Q: What chemical problem does this site on the Knr4/Smi1-like domain-containing protein from Comamonas pose?

A: It puts a greasy patch of leucine, methionine and phenylalanine beside loops bearing aspartate, asparagine and arginine. A binder has to cover the nonpolar surface while offering partners to the polar groups it takes away from water.

Q: The target sequence is MTNKLHAIFEQLKEQSRAKGCMPLQDSHGVKLPESYLSFMRILGPGSWGGFLHFEAVQYLSTHAELLSTFMDDDLKEMLEPTADVLVFANSDNGDMCGWHLHDLARMPADDCPVIRIAPRSFDEELIAKTTAVFFEKLGQGADLFGVGGLPLRFQSRPVE

The starting binder, a 64-residue minibinder, is MTEEEKSRIRKLETLKEDLEILISYIDFFIDYPEKVTKEDIRSFKKVALHFLIQLHEFIERFFK

How should I read the outcomes?

A: Every structure, and every gain, loss or lack of change, is calculated rather than measured. Each trial mutates the parent sequence, meaning the best design so far, and is compared with it.

Q: Tighter or looser binding after S7Y, S7 and its fellow positions changing together as S7->Y, K11->R, L49->V and L52->I?

A: Much looser, by prediction. In the binder's first helix, S7 hydrogen-bonds to target D92 and K11 rests against it. In the second, L49 touches target L67, F70, L75 and F122, and L52 touches F70. The variant has no reliable placement, so there are no new contacts to single out a cause. The parent sequence stays.

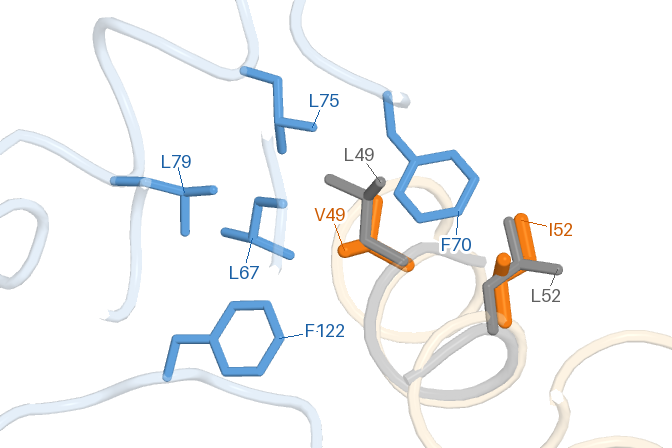
L49->V and L52->I near target L67, F70, L75 and F122, with old side chains gray, new ones orange and target residues blue. In every panel, a dashed line is a polar contact in that particular model; only those that persist from model to model count as bonds in the text.

Q: Do E57->I and R61->K render the binder less effective?

A: No, it is predicted to be about equally effective, and neither is kept. Position 57, in the second helix, only grazes the target with either side chain. K61 gives up the arginine's hydrogen bond to target H53 and salt bridge to D92, but also its closeness to positive R157. Binder S7 gains a bond to target H53, so gains and losses may cancel.

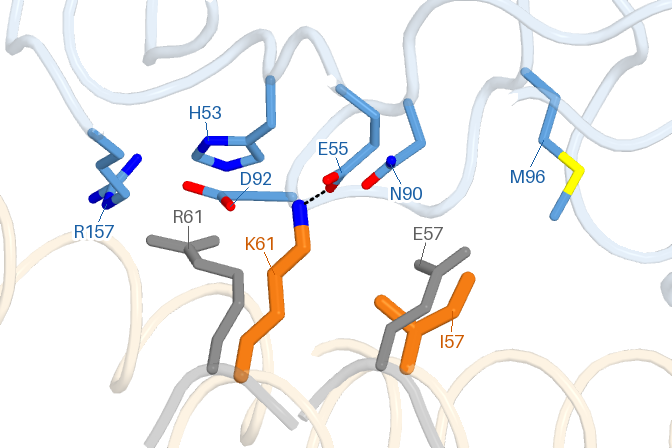
R61->K and E57->I near target H53, N90, D92, M96 and R157.

Q: I only have budget for variants that improve binding. Does I53->D qualify?

A: It doesn't; predicted binding drops sharply. Binder I53, in the second helix, lies against target L67, and with aspartate no dependable pose emerges. Burying a carboxylate against leucine probably costs it water without supplying a partner.

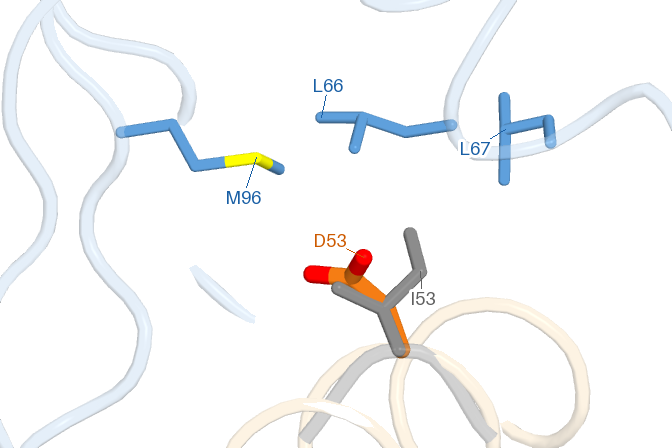
I53->D, laid onto the parent's pose, near target L66, L67 and M96.

Q: Does E57->Q confer improved recognition of the target?

A: Yes, modelled recognition improves. The glutamate only brushes target N90, whereas glutamine settles against it, and binder I53 gains contact with target M96. A neutral amide is plausibly easier to seat here than a charge. Removing charge may not suffice, since isoleucine brings no gain alongside R61->K. Q57 joins the parent sequence.

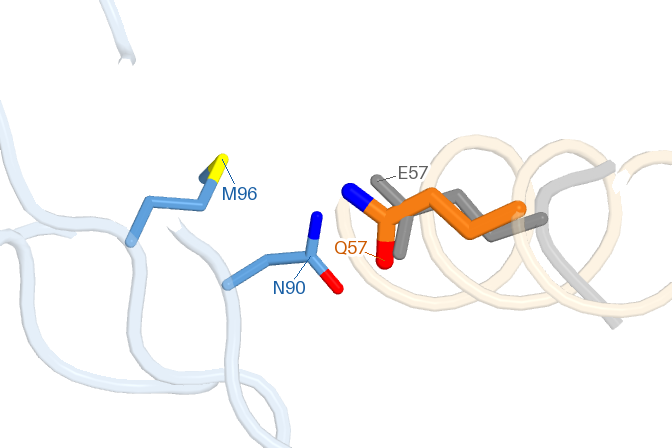
E57->Q near target N90 and M96.

Q: What is your verdict on E3->K, E17->W, K46->Y and I53->Y together: help, hindrance or neither?

A: A large predicted hindrance. In the parent, binder E3 and E17 form salt bridges with target R153 and R120. Binder K46 touches target M78 and L79, and I53 touches L66, L67 and M96. The variant cannot be placed with confidence. Lost charge pairs or crowding by the rings could be responsible, and all four are dropped.

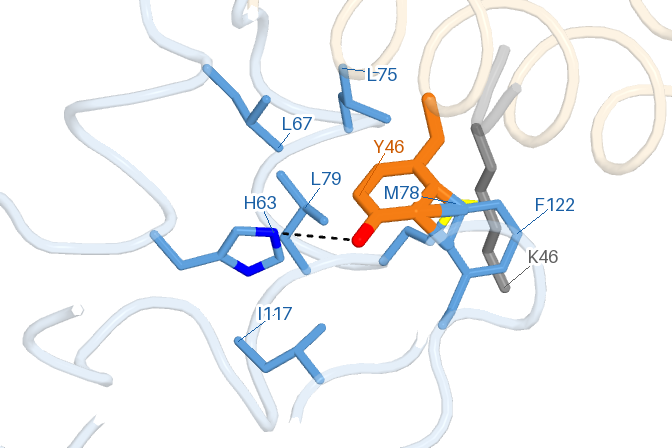
K46->Y near target L75, M78, L79 and F122.

Q: Tighter or looser after K46->L and V47->L?

A: Far looser in the prediction. In the second helix, L46 adds target L75 and F122 to the lysine's contacts, and position 47 stays against target R120. Elsewhere, binder T14 loses its hydrogen bond to the target D92 backbone, L49 leaves target L75, and Q57 leaves N90. The added nonpolar contact may come at the price of the wider fit.

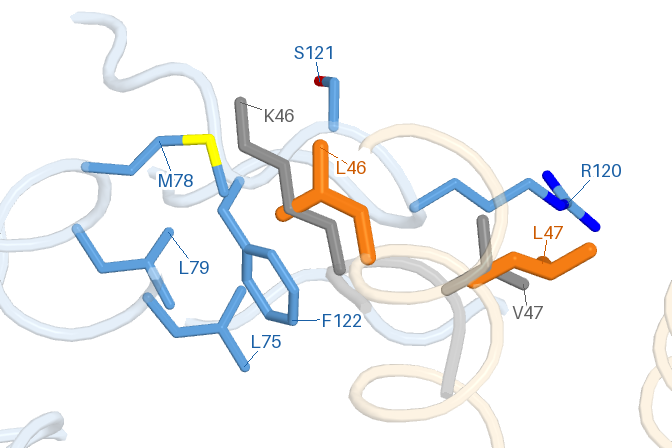
K46->L and V47->L near target L75, M78, L79, R120 and F122.

Q: Does E4->P make the binder less effective?

A: No, the computed effect is about neutral. Binder E4 trades a salt bridge with target R157 for proline's contact with Q155. Proline is often tolerated in a helix's first turn, and this salt bridge seems dispensable. The parent sequence keeps E4.

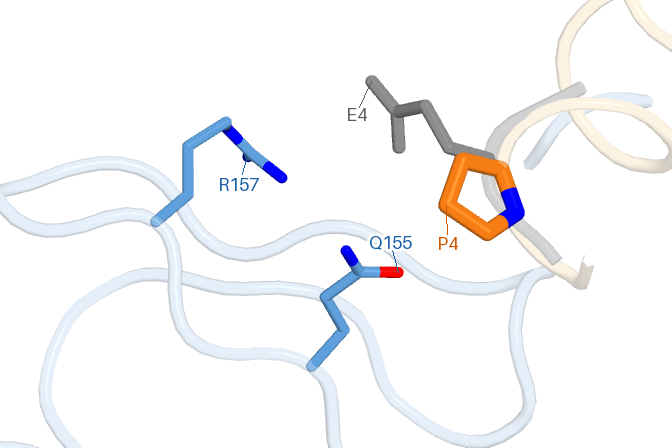
E4->P near target Q155 and R157.

Q: Does Q54->E earn a place in my budget?

A: It doesn't; expected binding goes down. Binder Q54, in the second helix, skims target S91 and G94. Glutamate also approaches target D92, where like charges probably repel. Binder K11 loses a hydrogen bond to the target S91 backbone, and I53 loses contact with target M96.

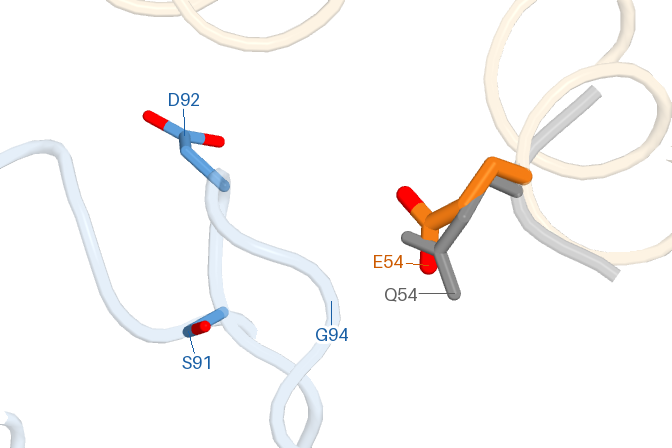
Q54->E near target S91, D92 and G94.

Q: Do L49->M and Q54->M improve recognition?

A: No, predicted recognition is essentially unaffected. Binder M49 touches the same nonpolar residues as leucine, and M54 sits more closely on target G94. Perhaps offsetting that, binder E3 loses its salt bridge, K11 its bond to target S91, and K46 its contact with target L79. Neither mutation is carried forward.

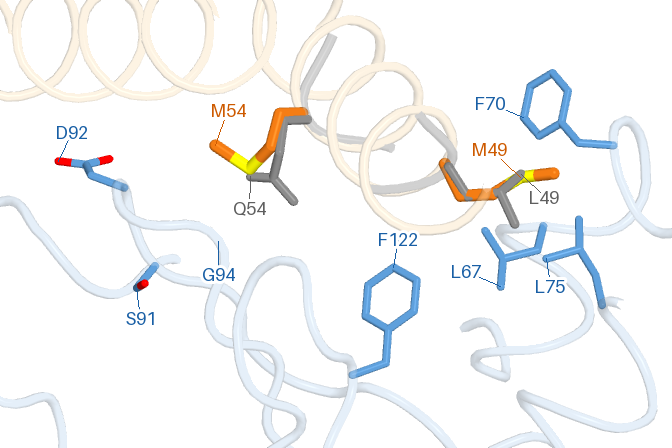
L49->M and Q54->M near target L67, F70, L75, G94 and F122.

Q: Is T14->S a help, a hindrance or neither?

A: A hindrance, as modelled. Binder T14, in the first helix, hydrogen-bonds to the target D92 backbone and leans on N93. Serine retains the hydroxyl but makes only glancing contacts. Threonine's methyl group likely both fills space and holds that hydroxyl in position, so T14 stays.

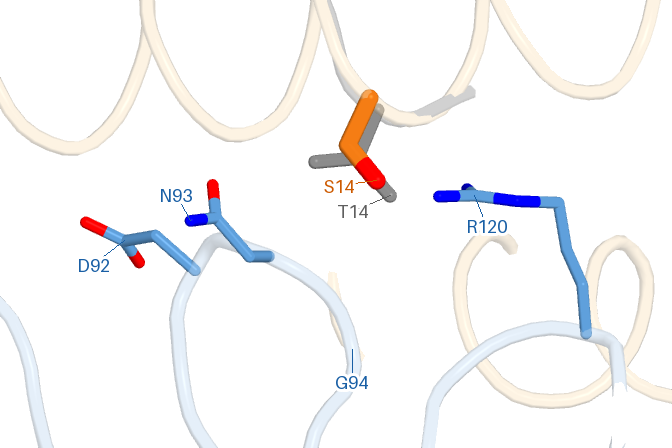
T14->S near target D92, N93, G94 and R120.

Q: Tighter or looser after E17->K, R42->E, L49->W and R61->L?

A: Tighter, by prediction. Binder W49 leaves target F70 but adds M78 and L79 while keeping L67, L75 and F122, so its broad ring plausibly suits this greasy patch. Binder L61 rests on target H53 and R157 and hydrogen-bonds to R157 through its backbone, replacing the arginine's polar contacts and charge clash.

Meanwhile, binder positions 17 and 42 lose their salt bridges to target R120 and D74, and K17 puts a like charge beside R120. No mutation can be credited alone, and some may be liabilities. All four enter the parent sequence.

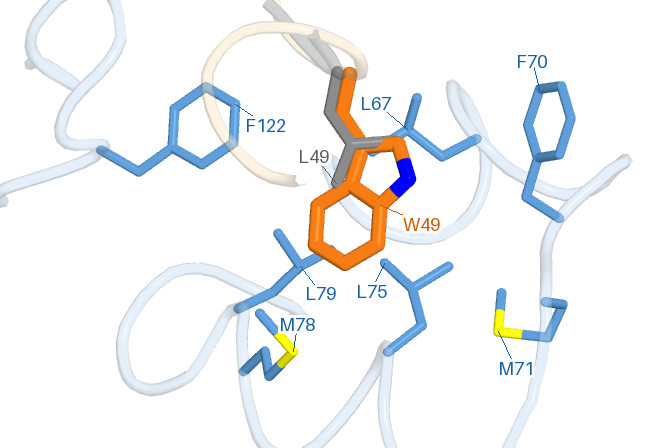
L49->W near target L67, F70, M71, L75, M78, L79 and F122.

Q: Does H50->Q render the binder less effective?

A: Yes, it is predicted to be far less effective. Binder H50, in the second helix, lies against target P119, R120 and F122 and hydrogen-bonds to the G94 backbone. Glutamine keeps those neighbors but loses the bond, and binder D18 stops packing against target R120. The rigid ring probably aims its polar group better than a flexible amide does.

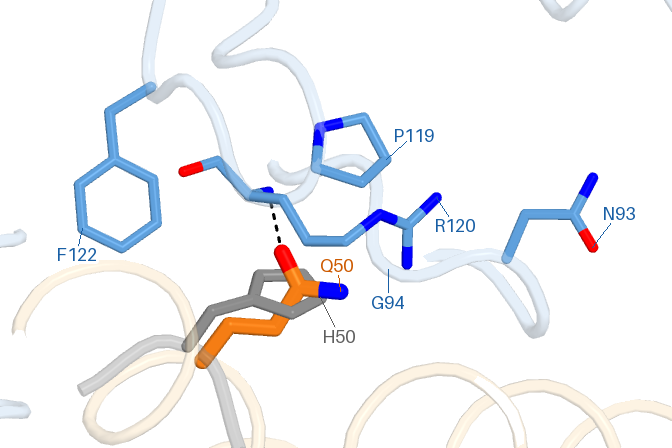
H50->Q near target G94, P119, R120 and F122.

Q: Do R10->Q and K45->M qualify for the budget?

A: They qualify; computed binding goes up. In the first helix, R10 has a salt bridge to target D92, a bond to the G50 backbone and contact with F51. Q10 gives these up, stays against D92 and hydrogen-bonds to N93. Binder position 45 touches target M78 either way, and methionine may be a better match for that nonpolar neighbor. Their shares cannot be separated, and both join the parent sequence.

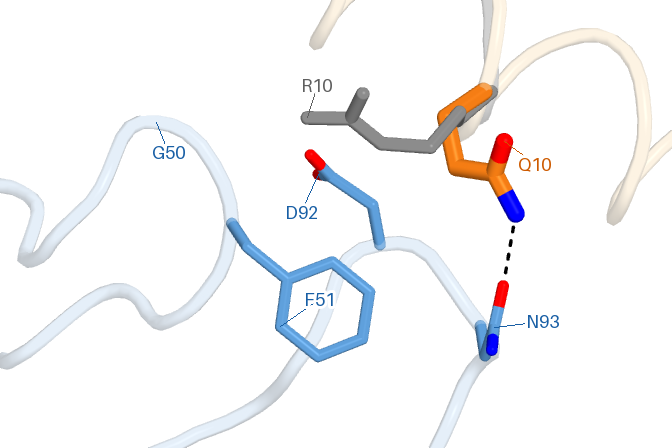
R10->Q near target G50, F51, D92 and N93.

Q: Does S7->N confer improved recognition?

A: No, predicted recognition worsens greatly. Binder S7 hydrogen-bonds to both target D92 and the G50 backbone, while the asparagine variant has no trustworthy pose. A small hydroxyl may fit between these partners where a larger amide cannot satisfy both.

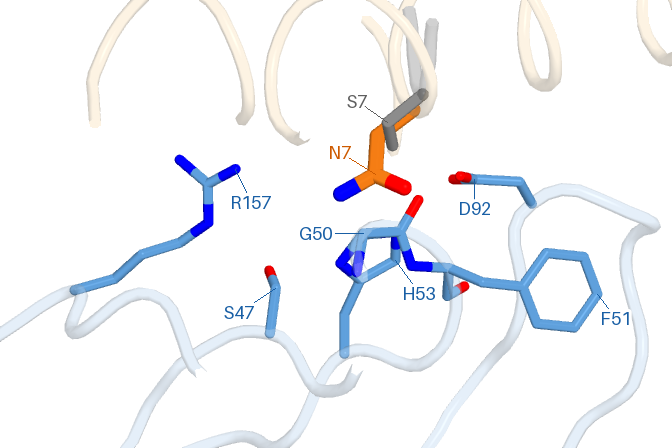
S7->N, laid onto the parent's pose, near target G50, H53 and D92.

Q: Your verdict on Q10->H: help, hindrance or neither?

A: Neither, really, in the prediction. Histidine preserves the contact with target D92 and the bond to N93, and adds F51, while binder M45 gains target L75. The extra contacts bring no clear benefit, so Q10 stays.

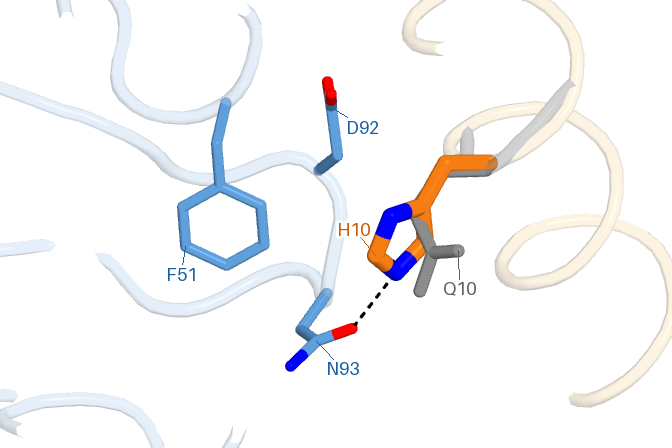
Q10->H near target F51, D92 and N93.

Q: Tighter or looser after E3->K, S7->N, Q54->N and F62->Y?

A: Much looser, as computed. Binder K3 turns a salt bridge with target R153 into a like-charge encounter, and N7 keeps the bond to target G50 but loses D92. Binder N54 draws back from target G94, and Y62, like the phenylalanine, only grazes the target. Binder H50 also loses its hydrogen bond, and I53 leaves target L66 and M96. S7->N is damaging alone, so it may account for much of this.

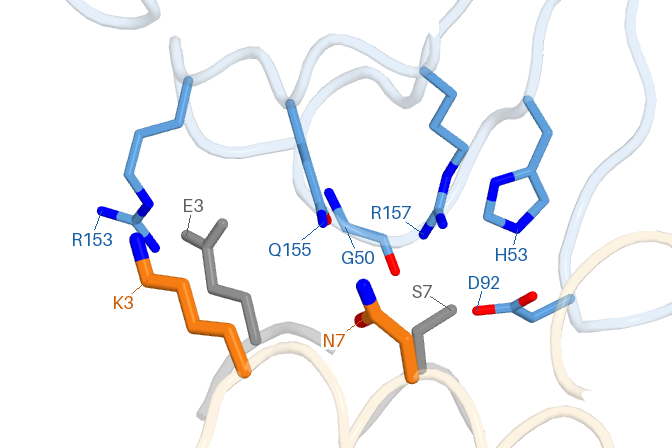
S7->N and E3->K near target G50, D92 and R153.

Q: Which design is best overall?

A: The one carrying R10->Q, E17->K, R42->E, K45->M, L49->W, E57->Q and R61->L. It has a confidently modelled interface and is predicted to bind far better than the start.

Its sequence is MTEEEKSRIQKLETLKKDLEILISYIDFFIDYPEKVTKEDIESFMKVAWHFLIQLHQFIELFFK

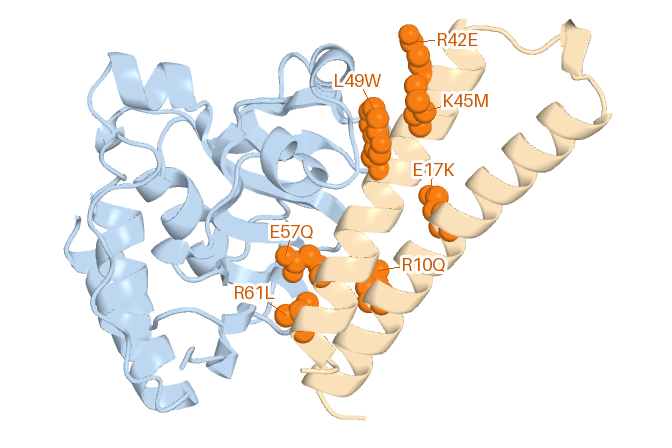
The whole final complex, with the target pale blue, the binder pale orange and side chains that differ from the start as orange spheres.

Q: What does this target want from a binder?

A: The predictions favor nonpolar cover for the greasy patch, with binder I53 against target L66, L67 and M96. Binder W49 and M45 extend that cover, though each arrives with other mutations. Along the target's loops, they favor precise hydrogen bonding from a small serine at binder position 7, threonine at 14 and histidine at 50. Glutamine suits binder position 57, and glutamine or histidine serves at 10.

They disfavor acids at binder positions 53 and 54, a larger side chain at 7, and the paired leucines at 46 and 47. Several salt bridges appear expendable, and extra contacts are not worth chasing if they disturb the hydrogen bonds to target D92 and G94.